Scientist: What is the starting design, and how does it sit on its target?

Colleague: It is a helical 66-residue minibinder, modelled mainly against the beta strands of TATA-box-binding protein from Saprolegnia. Every structure and outcome here is computed, and none is measured.

Scientist: These are the sequences.

Target: MAESTEPAAPKRKYKAKVTPLASDENMTLARKRSKEKAIERAKARAEAKAKRELPPEERPMTIANIVGSFHLGVKIDLKELVLKARNVAYNPRRFSGASMRLQDPKATGVFFCSGKVVMLGLTSEEAFRTTADRLLSIVQKIGYEDAAIHYLMIHNVTASGCVGYRIRLEGLHNEHYQFSTYEPELFHGLYYRMMEPRVCFIIFVTGTVTACGAESWEDVLEGFEKLLPALEQFRLRQLPN

Starting binder: MNKKLKYLYKLLAEDVWKEKLGDKPFDEEIFEKTLDVAEESEGVDKTGSPEFIGSFIELFKYVIEQ

Co-folded model of the target and the binder:
Amino acid sequence: MAESTEPAAPKRKYKAKVTPLASDENMTLARKRSKEKAIERAKARAEAKAKRELPPEERPMTIANIVGSFHLGVKIDLKELVLKARNVAYNPRRFSGASMRLQDPKATGVFFCSGKVVMLGLTSEEAFRTTADRLLSIVQKIGYEDAAIHYLMIHNVTASGCVGYRIRLEGLHNEHYQFSTYEPELFHGLYYRMMEPRVCFIIFVTGTVTACGAESWEDVLEGFEKLLPALEQFRLRQLPN
Amino acid sequence: MNKKLKYLYKLLAEDVWKEKLGDKPFDEEIFEKTLDVAEESEGVDKTGSPEFIGSFIELFKYVIEQ
Repeated sequence: MAESTEPAAPKRKYKAKVTPLASDENMTLARKRSKEKAIERAKARAEAKAKRELPPEERPMTIANIVGSFHLGVKIDLKELVLKARNVAYNPRRFSGASMRLQDPKATGVFFCSGKVVMLGLTSEEAFRTTADRLLSIVQKIGYEDAAIHYLMIHNVTASGCVGYRIRLEGLHNEHYQFSTYEPELFHGLYYRMMEPRVCFIIFVTGTVTACGAESWEDVLEGFEKLLPALEQFRLRQLPN
Repeated sequence: MNKKLKYLYKLLAEDVWKEKLGDKPFDEEIFEKTLDVAEESEGVDKTGSPEFIGSFIELFKYVIEQ
């Protein structure tokens, strides 16, 4: 059992924090103390919320996309899903998943025959749970009454921000060549792969920064703060006329 | 999708590929099919946005784990 708990059990995964897998790379006691982690997350969320309400030139990052998943606990017939649900696209010759578009909040649910559902396009954690419940309700109405939400999990957070100054990307790349790719003839942004925390940043001459691939909002904020000194070191002193 | 954006998405895809599959040769067809599906799911007008980046990354992870 990959999640170390009862497989088919409805909603137990959603309520319980589940260790993904025991491993030496992640010190289990430090990473699995749920009370300490929950307190740190609550503090980080409050700080992130407060920073969002600052004027634009003082805000560090804004969440652009949250992606996550859950399992229904039952297999899904994707051809049946296309026939019985609205706004579903499925072409198995091109892709194994069926996509369903939702509004208010806007989101896309990608269903796989195994019962895995990937949720895309979310901009808040509140919308994440709400969308999972809507997708479950739709599937249950189609005839999958035993379906439930298992292993509800956020996988990555994408955010964007601006430091308010222009950046010498070639200099930044030369100083940080081990972590970055910059080929302006192919793409005008610098791709920066930060290893701790694991976050990828896409950095533009204008000072715009996109964070992607992060497992949490806290990692985005920590990574951006670690990146700032390097950006400031290569700051252009004046904007062009 | 223009060539500059496709280059960015390929950098992202190669990182995911190496993490999940190590030194196996990168499969361009899987990459291109997944990118097309992400466009269909999110809309062509979203392909230069941060929202699209996250969606593509996660779809690609799922596809190559199959």

Colleague: The binder's first helix lies along target Leu186, Phe187 and Tyr191. Its second passes target Arg94, Phe95 and Arg101, and its fourth crosses the strands around target Asn65, Leu120 and Phe112.

Scientist: Is Asp15Gln bad news for predicted binding?

Colleague: Yes, it's bad news. Binder Asp15, in the first helix, hydrogen-bonds to target Tyr191 and forms a salt bridge with Arg193. Glutamine lacks the charge for that bridge, a plausible cause, though the mutant cannot be placed reliably. The starting sequence remains the working design.

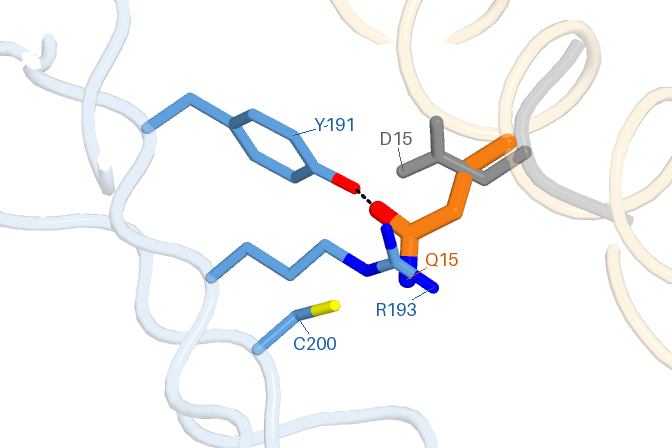
Asp15Gln beside target Tyr191 and Arg193, with the old side chain gray, the new one orange and target residues blue. The close-ups each come from a single predicted structure, whose polar contacts are dashed; a bond that most other predictions lack is treated as absent in the text.

Scientist: Does Gly54Asn make the modelled association less stable?

Colleague: Yes, it becomes less stable. Binder Gly54, in the fourth helix, just grazes target Asn65, Val67, Asn156 and Thr158. The mutant's position is uncertain, but there may be little room for a side chain so close to the strands. Glycine stays.

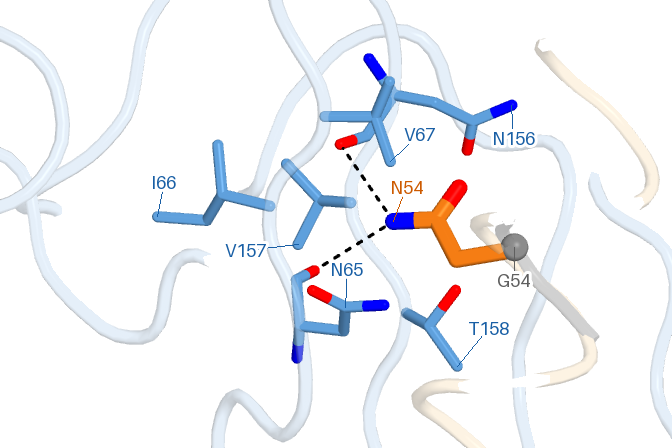
Gly54Asn with target Asn65, Val67, Asn156 and Thr158.

Scientist: Does Glu40Arg improve predicted binding, or is it a liability?

Colleague: It's a liability, so it is dropped. Binder Glu40, in the second helix, forms a salt bridge with target Arg94 and a backbone hydrogen bond to Arg101. No dependable structure emerges, but reversing the charge presumably turns attraction into repulsion.

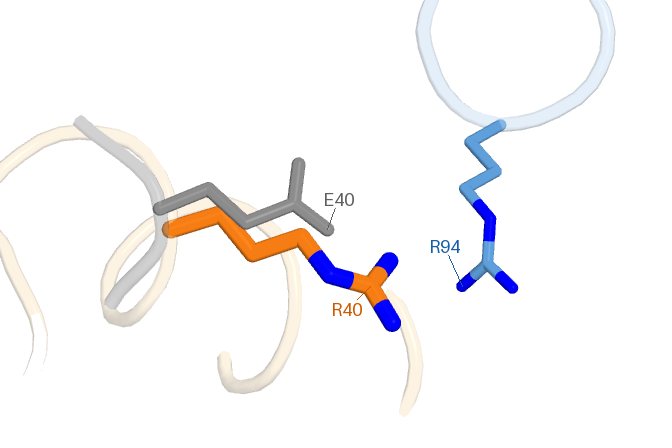
Glu40Arg next to target Arg94.

Scientist: Tell me whether Asp15Tyr affects how the binder binds.

Colleague: It seems to: predicted binding weakens, and aspartate stays. Tyrosine is bulky and uncharged, so it could not replace the salt bridge to target Arg193. How this variant would dock is unclear.

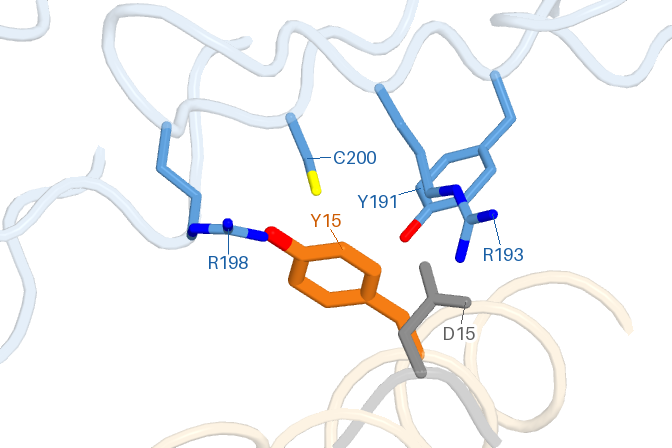
Asp15Tyr among target Tyr191, Arg193 and Arg198.

Scientist: Would you classify Leu8Tyr as affinity-enhancing, affinity-reducing or neutral?

Colleague: Affinity-reducing, by prediction. Binder Leu8, in the first helix, nestles against target Phe187 and Ile202. A larger, rigid ring with a hydroxyl may fit that greasy patch poorly, though there is no trustworthy structure to confirm it. Leucine stays.

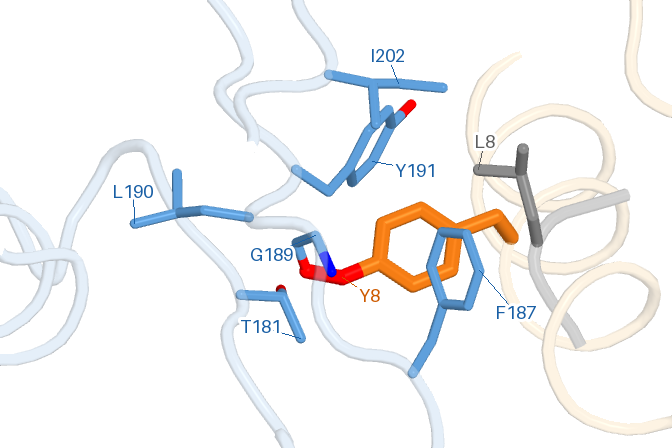
Leu8Tyr with target Phe187, Tyr191 and Ile202.

Scientist: Is Ile53Tyr bad news for binding?

Colleague: No, it's predicted to be neither good nor bad. Binder Ile53, in the fourth helix, rests on target Cys212. Tyrosine keeps that contact and also reaches Ile202 and Thr210. There seems to be room for the ring, but the added contact brings no clear benefit, and the working design is unchanged.

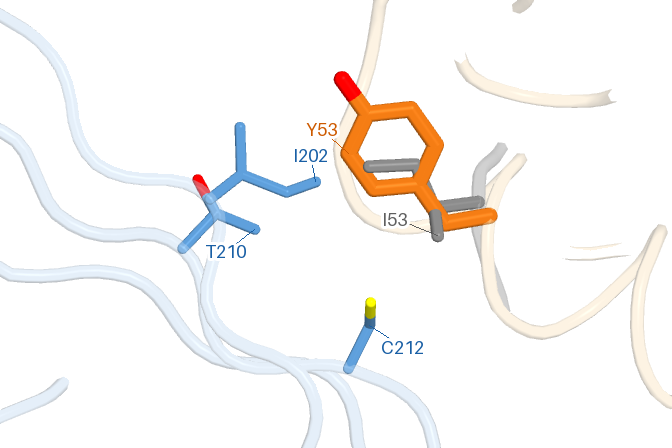
Ile53Tyr against target Ile202, Thr210 and Cys212.

Scientist: Does Lys33Phe make the association less stable?

Colleague: Yes, the computed association is less stable, so lysine is retained. Binder Lys33, in the second helix, only brushes target Arg93 and Arg94. With the mutant's placement unresolved, those faint contacts don't explain the loss.

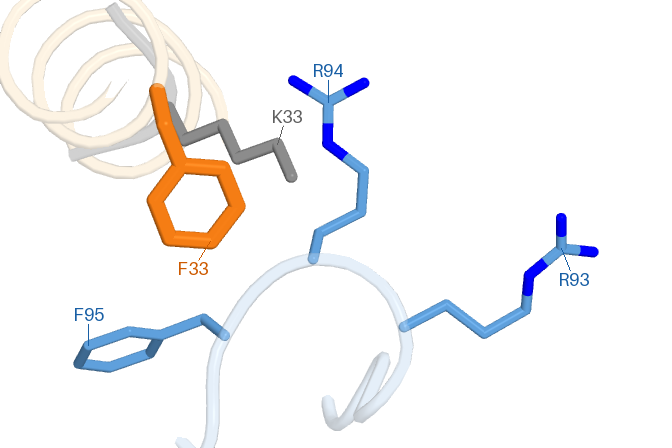
Lys33Phe near target Arg93, Arg94 and Phe95.

Scientist: Is Asp15Glu an improvement or a liability?

Colleague: A predicted liability, again without a reliable structure. Glutamate keeps the charge but is a carbon longer. Since glutamine and tyrosine also fare worse, I infer that target Tyr191 and Arg193 suit a short acidic side chain. Aspartate remains.

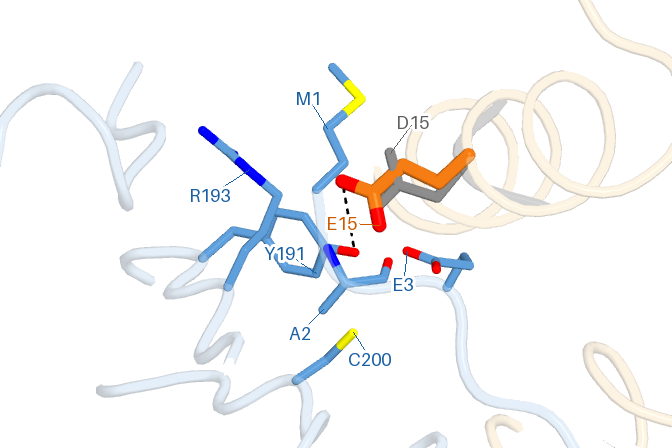
Asp15Glu with target Tyr191, Arg193 and Cys200.

Scientist: Tell me whether Tyr62Leu affects binding.

Colleague: It seems to: predicted binding improves greatly. Binder Tyr62, in the fourth helix, lies against target Phe112 and Lys116. Leucine keeps Phe112 and trades Lys116 for Val118, suggesting that a smaller, nonpolar side chain settles better into this hydrophobic patch. Binder Glu58 also gains contact with target Leu120, while binder Pro50 leaves target Ala64. This becomes the working design.

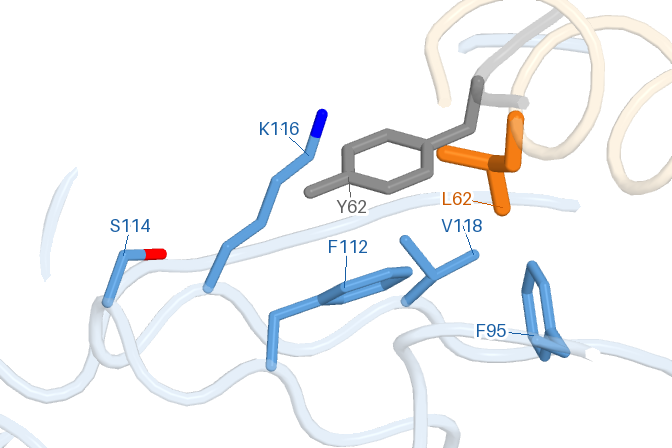
Tyr62Leu beside target Phe112, Lys116 and Val118.

Scientist: How would you classify Glu42Arg for affinity?

Colleague: Strongly affinity-reducing in the prediction, and it is discarded. Binder Glu42, in the second helix, makes only glancing contact with target Arg101, Thr108 and Leu120. A long positive side chain might crowd this spot or repel Arg101, but the mutant's structure is too uncertain to say.

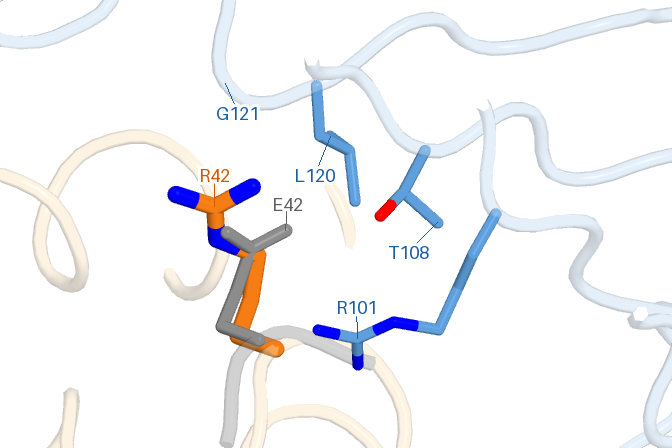
Glu42Arg near target Arg101, Thr108 and Leu120.

Scientist: Is Leu12Arg bad news for binding?

Colleague: No, the prediction is good news. Binder Leu12, in the first helix, leans on target Tyr191. Arginine does too, and extends to Cys200, so its reach may help. Elsewhere, binder Glu42 meets target Leu120 and binder Gln66 hydrogen-bonds to the backbone of target Ser96, although binder Asp15 stops packing against Tyr191. Arg12 joins Leu62 in the working design.

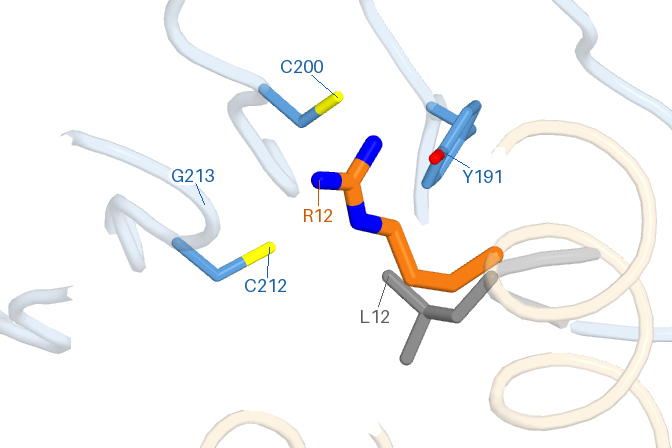
Leu12Arg with target Tyr191 and Cys200.

Scientist: Does Ser41Ala make the association less stable?

Colleague: Yes, the modelled association is much less stable. In the working design, Ser41 in the second helix hydrogen-bonds to target Ser99 and, through its backbone, to Thr108. Alanine merely rests against Thr108 and Leu120, and the binder shifts. Binder Glu42 finds new hydrogen bonds, but Tyr7 and Leu8 lose their hold on target Phe187. The serine hydroxyl probably helps position the whole binder, and it stays.

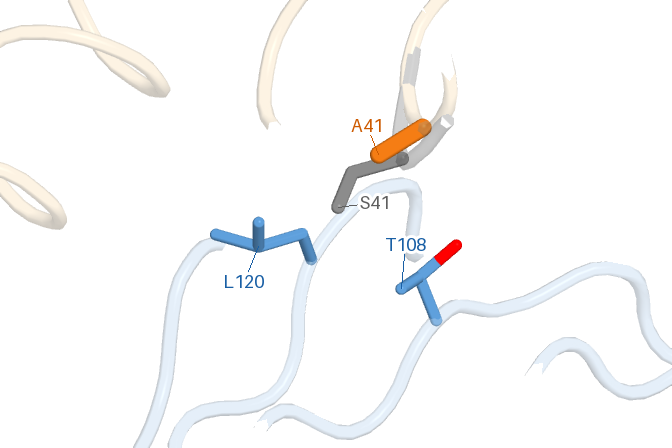
Ser41Ala by target Thr108 and Leu120, with the old binder laid onto the new pose.

Scientist: Does Leu62Val improve binding, or is it a liability?

Colleague: It's predicted to be a liability. Binder Leu62 now touches target Phe95, Phe112 and Val118, whereas the shorter valine reaches only Phe112. Binder Lys33 also loses its contacts with target Arg94. Leucine stays, apparently a better size than either valine or tyrosine.

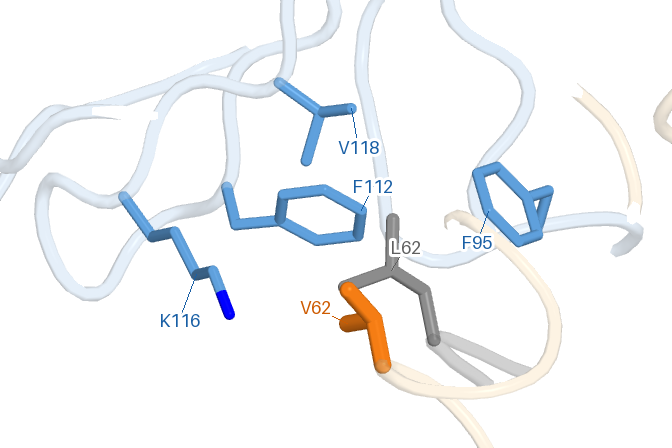
Leu62Val with target Phe95, Phe112 and Val118.

Scientist: Tell me whether Leu59Pro affects binding.

Colleague: It seems to: predicted binding weakens sharply. Binder Leu59 sits against target Phe95 and Leu120, while proline scarcely reaches Phe95. Neighbouring binder Leu62 loses Phe95 too. Besides offering less hydrophobic surface, proline probably distorts the fourth helix, since it cannot donate a backbone hydrogen bond. Leucine is kept.

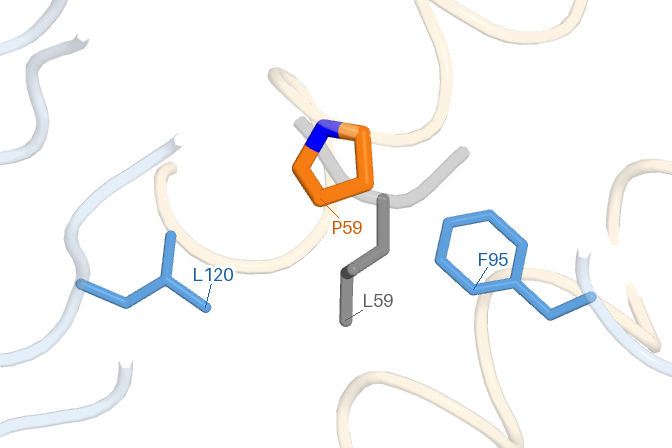
Leu59Pro beside target Phe95 and Leu120.

Scientist: Is Arg12Lys affinity-enhancing, affinity-reducing or neutral?

Colleague: Markedly affinity-reducing, as computed, so arginine stays. Lysine keeps the charge, yet yields no convincing docked structure. Arginine's flat guanidinium group may lie better against target Tyr191 and Cys200; positive charge alone appears insufficient.

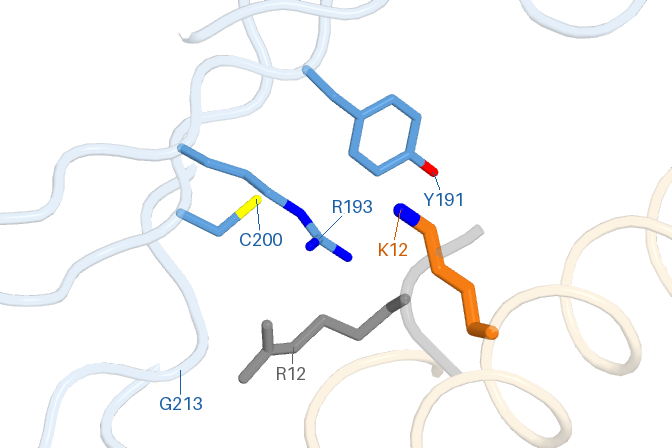
Arg12Lys with target Tyr191, Arg193 and Cys200.

Scientist: Is Pro50Val bad news for binding?

Colleague: No, it's good news for predicted binding. Binder Pro50, in the fourth helix, by now only skims target Thr158, whereas valine packs against Thr210. Binder Glu58 and the backbone of Gly54 gain hydrogen bonds to target Asn156, though Glu42 and Glu58 lose target Leu120, and Ser41 loses its bond to target Thr108. Valine may let the helix seat better, and it is carried forward.

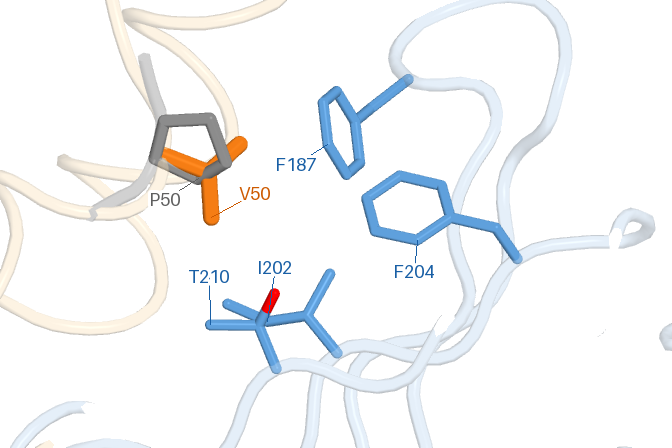
Pro50Val near target Ile202, Phe204 and Thr210.

Scientist: Which design comes out best overall?

Colleague: Leu12Arg/Pro50Val/Tyr62Leu. It is predicted to bind far better than the start, and its interface is modelled with confidence.

Final binder: MNKKLKYLYKLRAEDVWKEKLGDKPFDEEIFEKTLDVAEESEGVDKTGSVEFIGSFIELFKLVIEQ

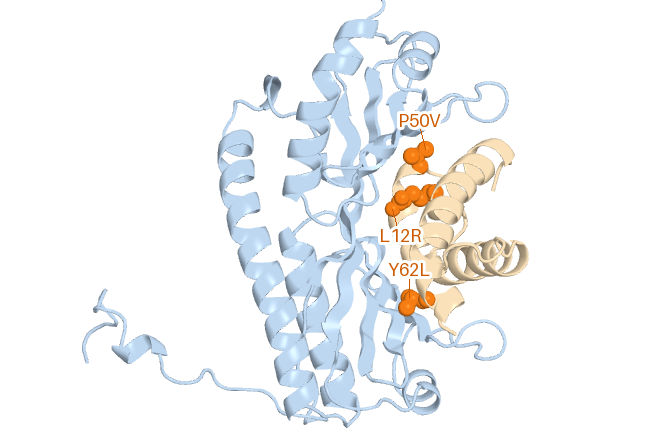
The final complex, with the target pale blue, the binder pale orange and side chains that differ from the start as orange spheres.

Scientist: What does this target want from a binder?

Colleague: The predictions favor fitted hydrophobic side chains: leucines at binder positions 59 and 62 around target Phe95 and Phe112, leucine at 8 against Phe187 and Ile202, and valine at 50 against Thr210. Position 53 tolerates isoleucine or tyrosine.

They also favor particular polar residues in the binder: Arg12 along target Tyr191, Asp15 and Glu40 paired with target Arg193 and Arg94, and Ser41 bonded to target Ser99. Gly54 and Lys33 are best left in place.

They argue against reversing the charge at 40 or 42, aromatic rings at 8, 15, 33 or 62, and proline at 59. Even conservative swaps at 12, 15, 41 and 62 are expected to weaken binding.